# Reshaping a nanobody interface with a nucleotidyl transferase domain protein

The target is a polymerase nucleotidyl transferase domain-containing protein from the Bacteroidota/Chlorobiota group.

Target sequence: MRTLDDIRAQLQAELPMLRERYDVDRIGICGSYVRGEQTEDSDLDLLVTFTETPGLIEFIGLERYLEDALGVSVDLGTPDGLKEGPAAENIHREVEYL

Starting nanobody, numbered sequentially along the chain: QLQLVESGGGLVQPGGSLRLSCEASGFTVGERAMGWYRQAPGKQRELVAFISRLGLPAYADSVKGRFTISRDNAKNTVYLQMNSLRPEDTAIYYCAKFKRGISYRDDEDNIYWGKGTPVTVSS

Computed backbone of the complex, before any changes:
Amino acid sequence: MRTLDDIRAQLQAELPMLRERYDVDRIGICGSYVRGEQTEDSDLDLLVTFTETPGLIEFIGLERYLEDALGVSVDLGTPDGLKEGPAAENIHREVEYL
Amino acid sequence: QLQLVESGGGLVQPGGSLRLSCEASGFTVGERAMGWYRQAPGKQRELVAFISRLGLPAYADSVKGRFTISRDNAKNTVYLQMNSLRPEDTAIYYCAKFKRGISYRDDEDNIYWGKGTPVTVSS
């Protein structure tokens, strides 16, 4: 099971390629990994912004690439896609952008 | 017991609209990635709309701008609003629940399917 520090370091190394090939603007880590509560069944929760909104094929490609590179299941969201409320407020408070 | 029940399908003229509903039981829709697949006669089932657990929607190019996926956690329901319908949209539409992210390769373990709701777009 990977740690937040391992995930952050690898994402930082990948960021130039993610920007070039997948139109990624920013990436933030949130959820159980940032809280140190992850289990073997936990997805890695990432908030992503894009310079150009991806279609379904591009989204699948990005998620698959990240899963292969990081060796963990990945779940992608956007900051604007989060519903307002206590859960969203917690995510915005805890998210660690690269 | 996990269950997905689709409704809202039917016969509609080209240019018309339908709203599909997928009521879930046995899990909370807001805690899982959800999607809509469709299968036209003689074709493979294809993903047309997806909403991640964190709320990111994504659409196949063939429906982008016409279809909108949403969810209502209070009703434990996922919706597909289908506008500007075309004959090519004729298919059985299936609600889907993902255990993990959409790219997970073991489909039998990763995806739970609803029973489907038929949509026919014809004049």
């Amino acid at each position: 099971m990977r740690t937040l520090d391992d995930i952050r370091a690898q994402l930082q190394a990948e960021l130039p390629m993610l920007r070039e090939r997948y139109d990624v603007d920013r990436i933030g880590i949130c959820g159980s990994y940032v809280r140190g509560e992850q289990t073997e069944d936990s997805d890695l929760d990432l908030l992503v912004t894009f310079t150009e909104t991806p279609g379904l094929i591009e989204f699948i490609g990005l998620e698959r690439y990240l899963e292969d590179a990081l060796g963990v299941s990945v779940d992608l969201g956007t900051p604007d896609g989060l519903k307002e409320g206590p859960a969203a407020e917690n995510i915005h408070r805890e998210v660690e952008y690269l | 017991q996990l269950q997905l029940v689709e409704s809202g399908g039917g016969l509609v003229q080209p240019g018309g609209s339908l709203r599909l509903s997928c009521e879930a039981s046995g899990f909370t829709v807001g805690e899982r990635a959800m999607g809509w697949y469709r299968q036209a006669p003689g074709k493979q089932r294809e993903l047309v709309a997806f909403i991640s657990r964190l709320g990111l929607p994504a659409y196949a190019d063939s429906v982008k701008g016409r279809f909108t996926i949403s969810r209502d956690n209070a009703k434990n329901t996922v919706y597909l609003q289908m506008n500007s319908l075309r004959p090519e949209d004729t298919a059985i539409y299936y609600c889907a629940k993902f255990k993990r992210g959409i790219s997970y390769r073991d489909d039998e373990d990763n995806i739970y399917w609803g029973k489907g709701t038929p949509v026919t777009v014809s004049s």

Every gain, loss and neutral result here is a computational estimate, and the structures are likewise predicted rather than measured.

## CDR2 and CDR3 against the acidic surface

The first variant changes arginine 53 to histidine in CDR2, with arginine 100 to leucine and serine 103 to aspartate in CDR3. The predicted effect is strongly negative. In the parent sequence, meaning the best design so far, Arg53 forms salt bridges with target Asp45 and Asp75, Arg100 pairs with target Asp41, and Ser103 hydrogen-bonds to target Glu67. The variant cannot be placed reliably. Removing positive charges and adding a negative one probably suits this acidic surface poorly.

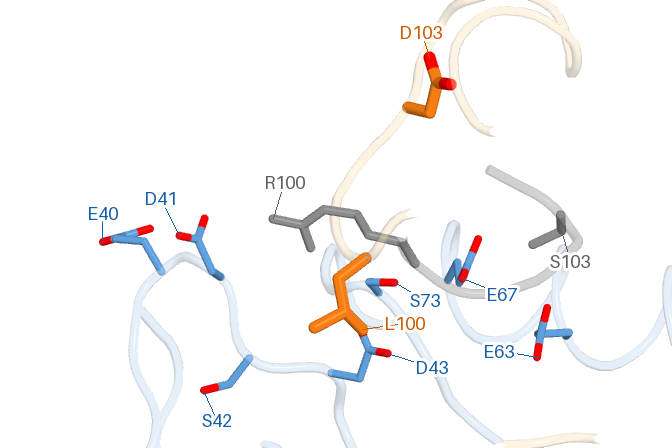
Serine 103 to aspartate and arginine 100 to leucine, laid onto the parent's pose, with old side chains gray, new ones orange, and target residues including Asp41, Glu63 and Glu67 blue. Throughout, dashed lines are the polar contacts of just the one model drawn; the text counts only contacts that most of the models share.

Swapping serine 52 to threonine in CDR2 has a neutral predicted effect. Threonine keeps the hydrogen bond to the backbone of target Leu76 and, with its extra methyl group, also packs against that residue and target Phe59. Elsewhere, binder Phe50 reaches target Leu56 while binder Ile102 leaves target Phe59. These changes may cancel, and the parent sequence stays.

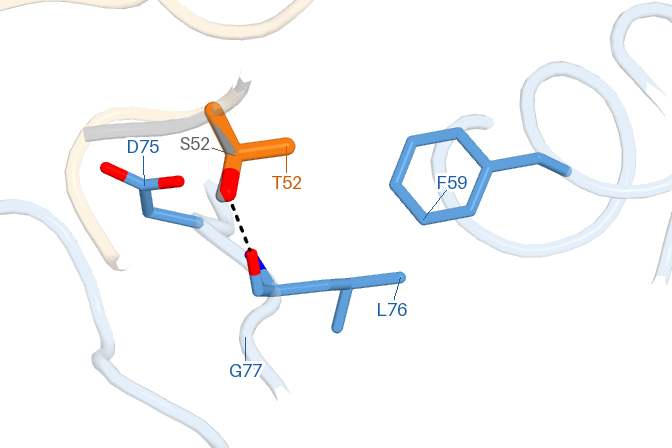
Serine 52 to threonine, beside target Phe59 and Leu76.

Three CDR2 swaps together, phenylalanine 50 to tyrosine, serine 52 to tryptophan and arginine 53 to histidine, give a strongly negative predicted effect. The parent's Phe50 rests on target Phe59, and its Ser52 lies against the target backbone. No dependable complex emerges, so crowding by tryptophan and loss of the arginine's charge are only possible explanations.

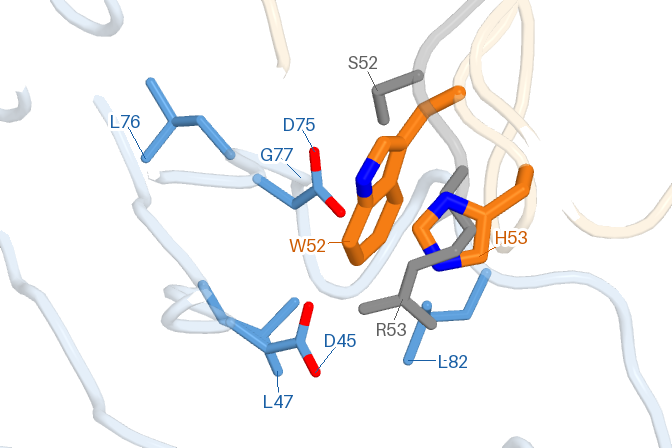
Serine 52 to tryptophan and arginine 53 to histidine, with target Asp45, Asp75 and Leu76.

For leucine 54 to histidine in CDR2, combined with arginine 100 to proline and serine 103 to asparagine, the predicted effect is again strongly negative. Binder Leu54 normally lies across two target strands, touching Asp45, Asp75, Leu76 and Gly77. Histidine would make that contact more polar, and proline could restrict the CDR3 backbone, but the variant's position is too uncertain to tell.

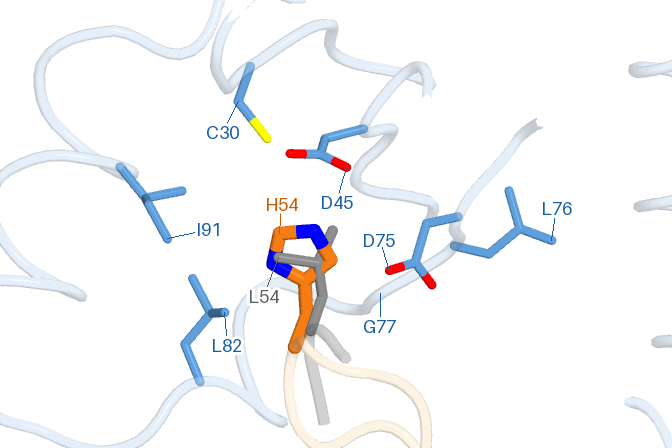
Leucine 54 to histidine, overlaid on the parent's pose near target Asp45, Asp75 and Gly77.

The next variant takes binder leucine 56 to serine, tyrosine 59 to glutamine and serine 103 to histidine, with a large negative predicted effect. In the parent's CDR2, Leu56 covers target Phe59 and Leu76 through Thr78, while Tyr59 shares a backbone hydrogen bond with the target's own Leu56. The variant finds no convincing orientation. Lost hydrophobic cover may contribute, though no swap is isolated.

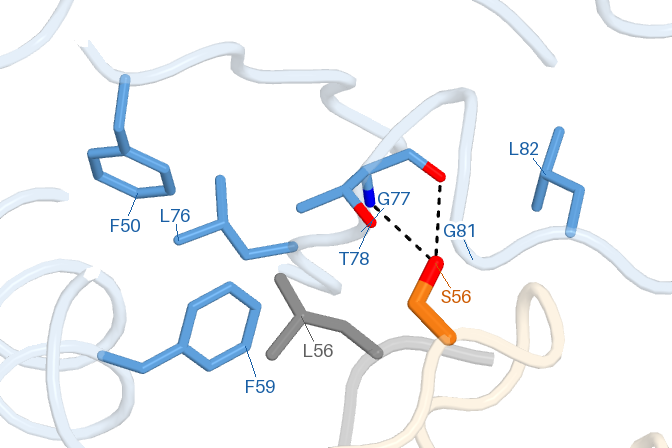
Binder leucine 56 to serine, near target Phe59, Gly77 and Thr78.

With arginine 100 to serine alone, the predicted effect is negative. Binder Arg100 both pairs with target Asp41 and leans on target Ser73, and without it the binding mode becomes uncertain. Serine has neither the reach nor the charge of arginine, which suggests that these contacts help hold the starting CDR3 in place.

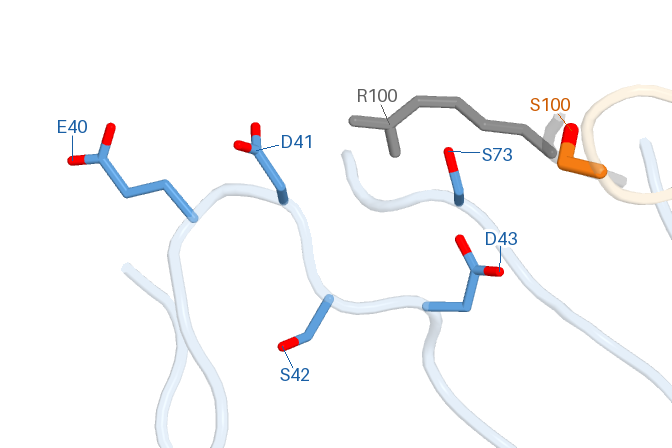
Arginine 100 to serine, with target Asp41 and Ser73.

Changing isoleucine 102 to tyrosine in CDR3 has a strongly negative predicted effect. The isoleucine sits on Phe59 and Ile60 of the target helix, with a backbone hydrogen bond to target Glu63. A longer aromatic side chain with a polar tip may fit this patch badly, although there is no trustworthy model of the variant to confirm it.

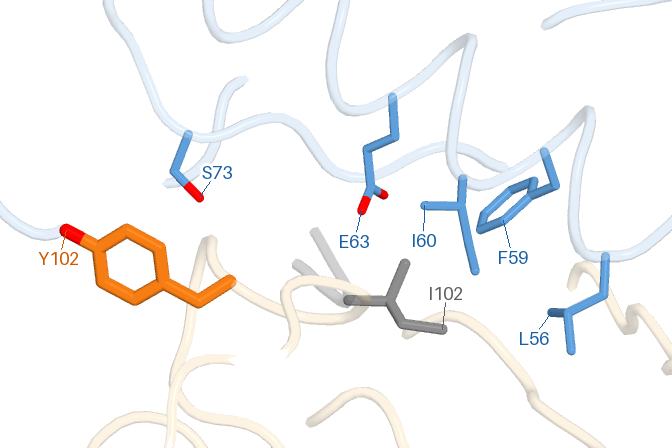
Isoleucine 102 to tyrosine, superposed on the parent's pose by target Phe59, Ile60 and Glu63.

Another variant combines arginine 53 to histidine, glycine 55 to asparagine and arginine 100 to tryptophan. Its predicted effect is strongly negative, and its placement is unresolved. Binder Gly55 in CDR2 only grazes target Gly81, whereas both arginines pair with target aspartates. Losing those salt bridges is the simplest reading, though the loop may also need glycine's flexibility.

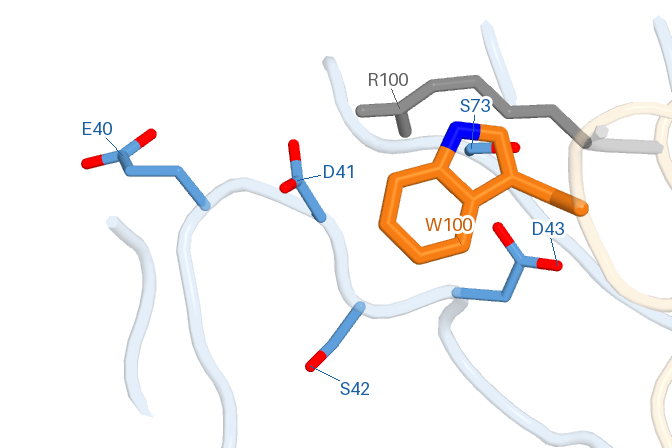
Arginine 100 to tryptophan, laid onto the parent's pose near target Asp41, Asp43 and Ser73.

## Around the target helix at Phe59 and Ile60

When serine 52 to leucine and alanine 58 to leucine in CDR2 accompany serine 103 to asparagine, the predicted effect is strongly negative. The parent's small Ala58 fits against target Leu56 and Phe59, and leucine at binder position 52 has no hydroxyl to offer the backbone of target Leu76. The added bulk may overfill this region, but the modelled complex is unreliable.

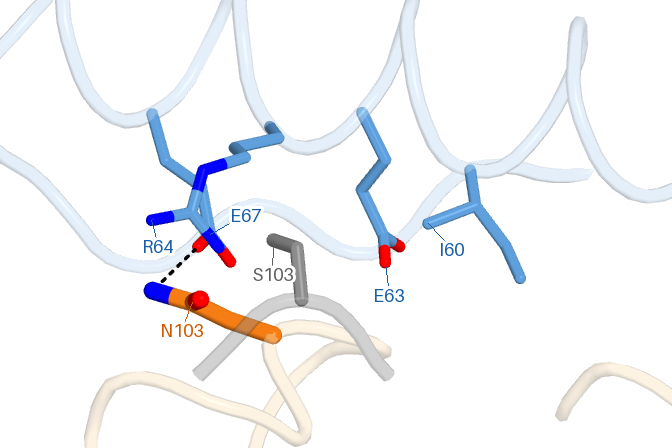
Serine 103 to asparagine, beside target Glu63, Arg64 and Glu67.

Within CDR2, the next variant swaps serine 52 to threonine, leucine 56 to alanine and alanine 58 to valine. The predicted effect is strongly positive, and all three swaps enter the parent sequence. Binder Thr52 keeps the bond to the target Leu76 backbone and touches target Phe59. Binder Ala56 retains target Phe59 and Gly77 but releases Leu76 and Thr78, while binder Val58 brings more hydrophobic surface to target Leu56 and Phe59.

The surroundings adjust too. Binder Phe50 now reaches target Leu56 and Ile60, and binder Arg32 pairs with target Asp43. Binder Tyr59 and Ile102 lose their backbone hydrogen bonds, and Ile102 slips off target Phe59. Redistributing the bulk plausibly seats CDR2 better on the helix. Threonine alone is neutral, so the gain seems to need one or both of the other swaps.

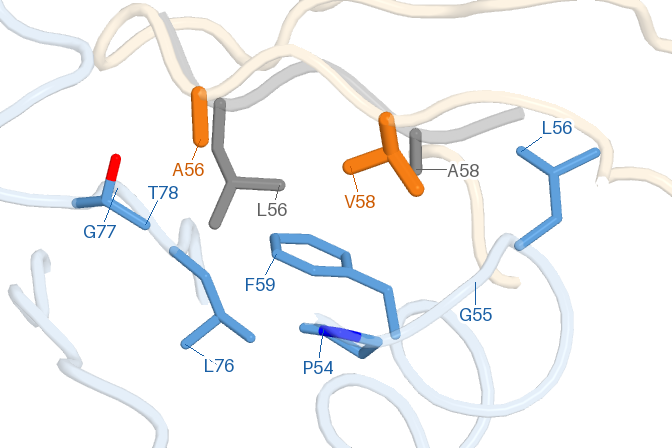
Binder leucine 56 to alanine and alanine 58 to valine, against target Leu56, Phe59 and Gly77.

Arginine 105 to valine in CDR3 has a positive predicted effect and is carried forward. In the starting design this arginine pairs with target Asp68 while lying close to the like-charged target Arg64, but in the current parent it has no stable partner. Valine packs against target Ile60, and neighbouring binder Asp106 gains a salt bridge to Arg64, although binder Arg32 loses its bridge to target Asp43. Both the new packing and the removal of positive charge near Arg64 may help.

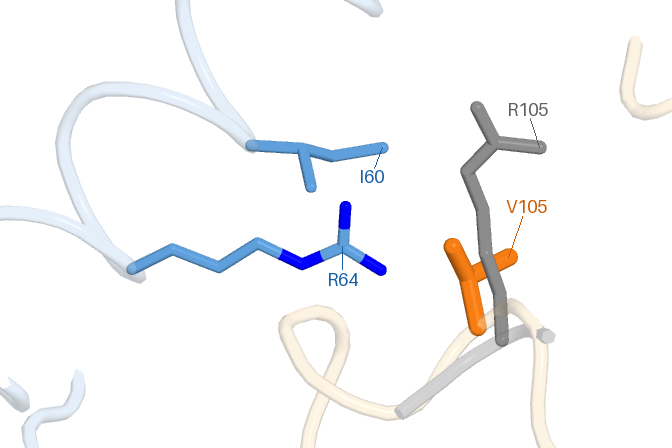
Arginine 105 to valine, with target Ile60 and Arg64.

A variant with valine 58 to tryptophan, isoleucine 102 to phenylalanine and aspartate 106 to glutamate shows a large negative predicted effect. The parent's Val58 nestles against target Gly55, Leu56 and Phe59, its Ile102 now touches target Phe59, Ile60 and Glu63, and its Asp106 pairs with target Arg64. Each swap keeps the broad chemistry but adds size. Crowding is therefore plausible, though no clear binding mode emerges.

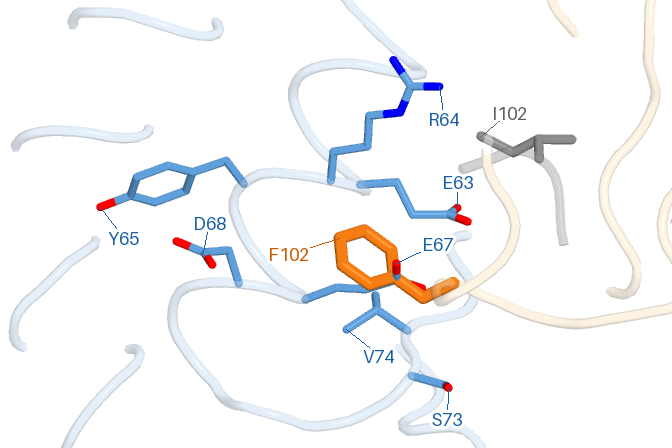
Isoleucine 102 to phenylalanine, overlaid on the parent's pose with target Glu63, Arg64 and Glu67.

The predicted effect of phenylalanine 50 to aspartate is strongly negative. In the parent this binder ring spans target Leu56, Phe59 and Ile60, the hydrophobic face of the helix. Aspartate would remove that cover and put a charge among nonpolar side chains, which probably explains why the variant has no well-defined position on the target.

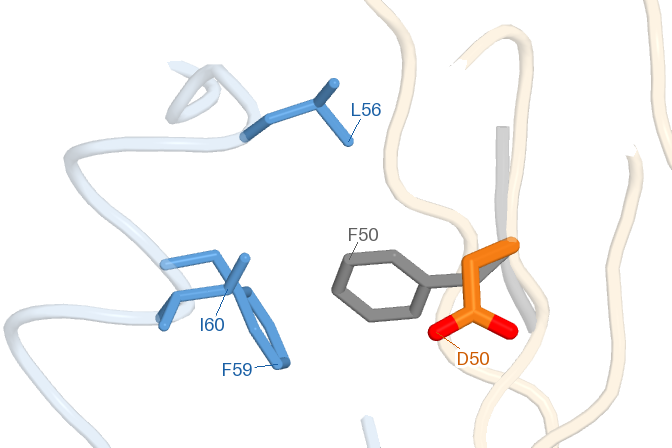
Binder phenylalanine 50 to aspartate, laid onto the parent's pose at target Leu56, Phe59 and Ile60.

Isoleucine 102 to tyrosine comes up again, now on the updated parent sequence, and the predicted effect is negative. Tyrosine stays on target Phe59 and Glu63 and adds a hydrogen bond to the backbone of target Leu76, but gives up target Ile60. Binder Ser103 also loses its bond to target Glu67, and binder Val58 leaves target Gly55. The new hydrogen bond apparently does not repay the disturbed fit.

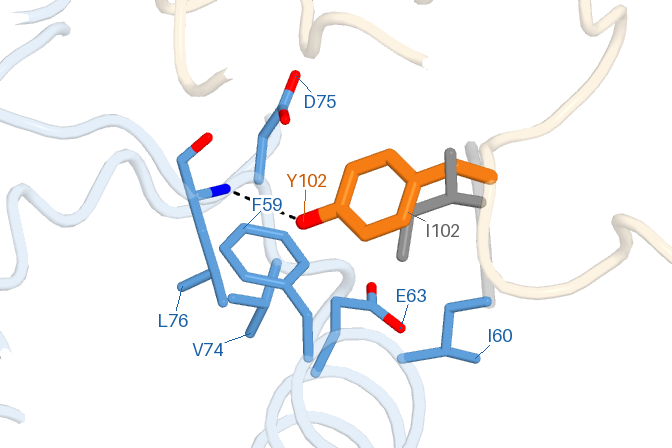
Isoleucine 102 to tyrosine, among target Phe59, Ile60, Glu63 and Leu76.

Combining phenylalanine 50 to tyrosine, arginine 53 to asparagine and isoleucine 102 to lysine gives a strongly negative predicted effect. Binder Tyr50 hydrogen-bonds to target Glu63 but leaves target Phe59. Binder Asn53 makes hydrogen bonds with target Asp43 and Asp75 in place of the salt bridges, and binder Lys102 only brushes the helix. Binder Ala56, Val58 and Ala60 also lose packing. The new polar contacts seem a poor exchange for charge pairing and cover over Phe59, though the swaps cannot be separated.

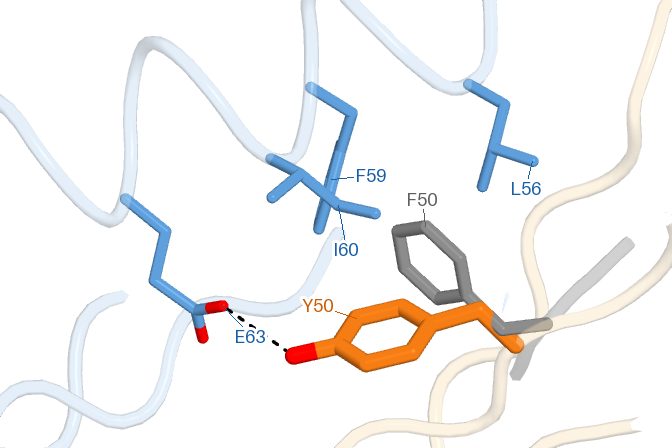
Binder phenylalanine 50 to tyrosine, with target Leu56, Phe59, Ile60 and Glu63.

## The target strands and the charged side of the helix

For leucine 54 to serine on its own, the predicted effect is strongly negative. Binder Leu54 packs across target Asp45 and Asp75 through Gly77, and the serine variant cannot be positioned with confidence. Despite the nearby acids, this site appears to reward nonpolar bulk lying over the strands more than a small hydrogen-bond donor.

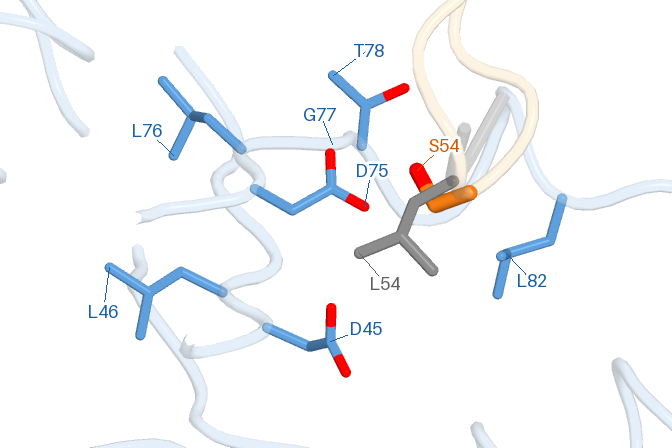
Leucine 54 to serine, by target Asp45, Asp75, Leu76 and Gly77.

At the same position, leucine 54 to valine also has a large negative predicted effect. The pose is again uncertain, so the fate of the strand contacts is unknown. Because valine is still hydrophobic but is shorter and branches closer to the backbone, leucine's reach and shape probably matter as well.

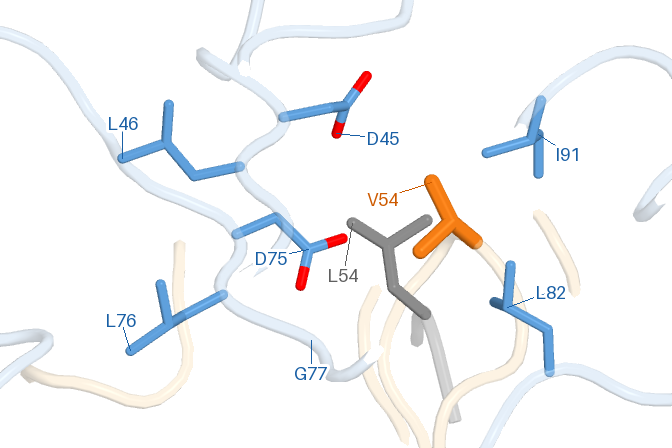
Leucine 54 to valine, near target Asp45, Asp75, Leu76 and Gly77.

With serine 103 to glutamate in CDR3, the predicted effect is negative. The parent's serine makes a backbone hydrogen bond with target Arg64 and also bonds to target Glu67. Glutamate keeps the backbone bond and packs against both residues, but loses the bond to Glu67 and brings its charge close to target Glu63 and Glu67. Repulsion likely outweighs the extra packing.

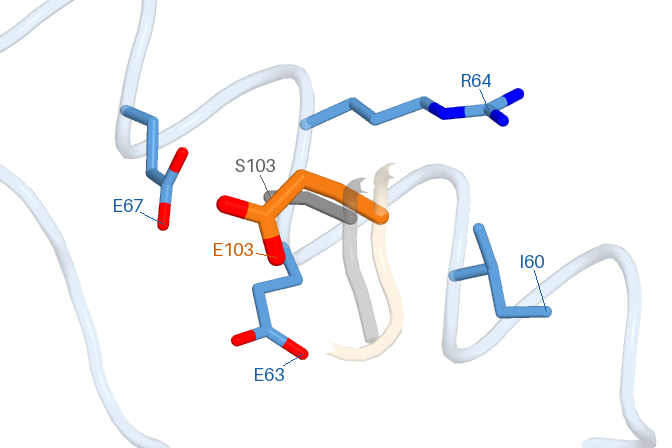
Serine 103 to glutamate, facing target Glu63, Arg64 and Glu67.

## The whole interface

The best design carries serine 52 to threonine, leucine 56 to alanine, alanine 58 to valine and arginine 105 to valine. Relative to the start, the predicted effect is strongly positive, and the interface is modelled with confidence.

Final sequence: QLQLVESGGGLVQPGGSLRLSCEASGFTVGERAMGWYRQAPGKQRELVAFITRLGAPVYADSVKGRFTISRDNAKNTVYLQMNSLRPEDTAIYYCAKFKRGISYVDDEDNIYWGKGTPVTVSS

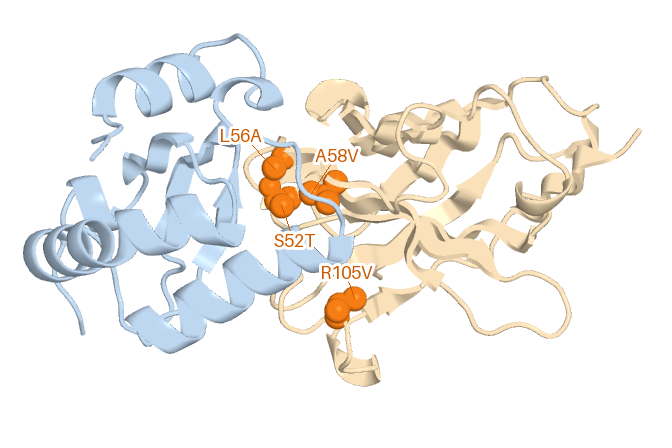
The final complex, with the target pale blue, the binder pale orange and the side chains that differ from the start as orange spheres.

The predictions favor close hydrophobic cover of target Leu56, Phe59 and Ile60. The binder supplies it with an aromatic Phe50 and compact aliphatic side chains at Val58, Ile102 and Val105, joined by framework Leu47 and Ala60. In CDR2, Thr52, Ala56 and Val58 are favored as a set.

Along the target strands, the favored binder has a small hydroxyl-bearing residue at 52 for the backbone of target Leu76, and leucine at 54. It also keeps Arg53 against target Asp45 and Asp75, although that arginine is only ever changed alongside other residues. On the charged side of the helix, a small, neutral Ser103 suits target Glu67, and binder Asp106 complements target Arg64.

The predictions disfavor an acid at binder position 50 or 103, a shorter side chain at 54, tyrosine at 102 and, at least in the starting design, serine in place of Arg100. They also suggest that an extra hydrogen bond is a poor bargain when it costs packing on the target helix.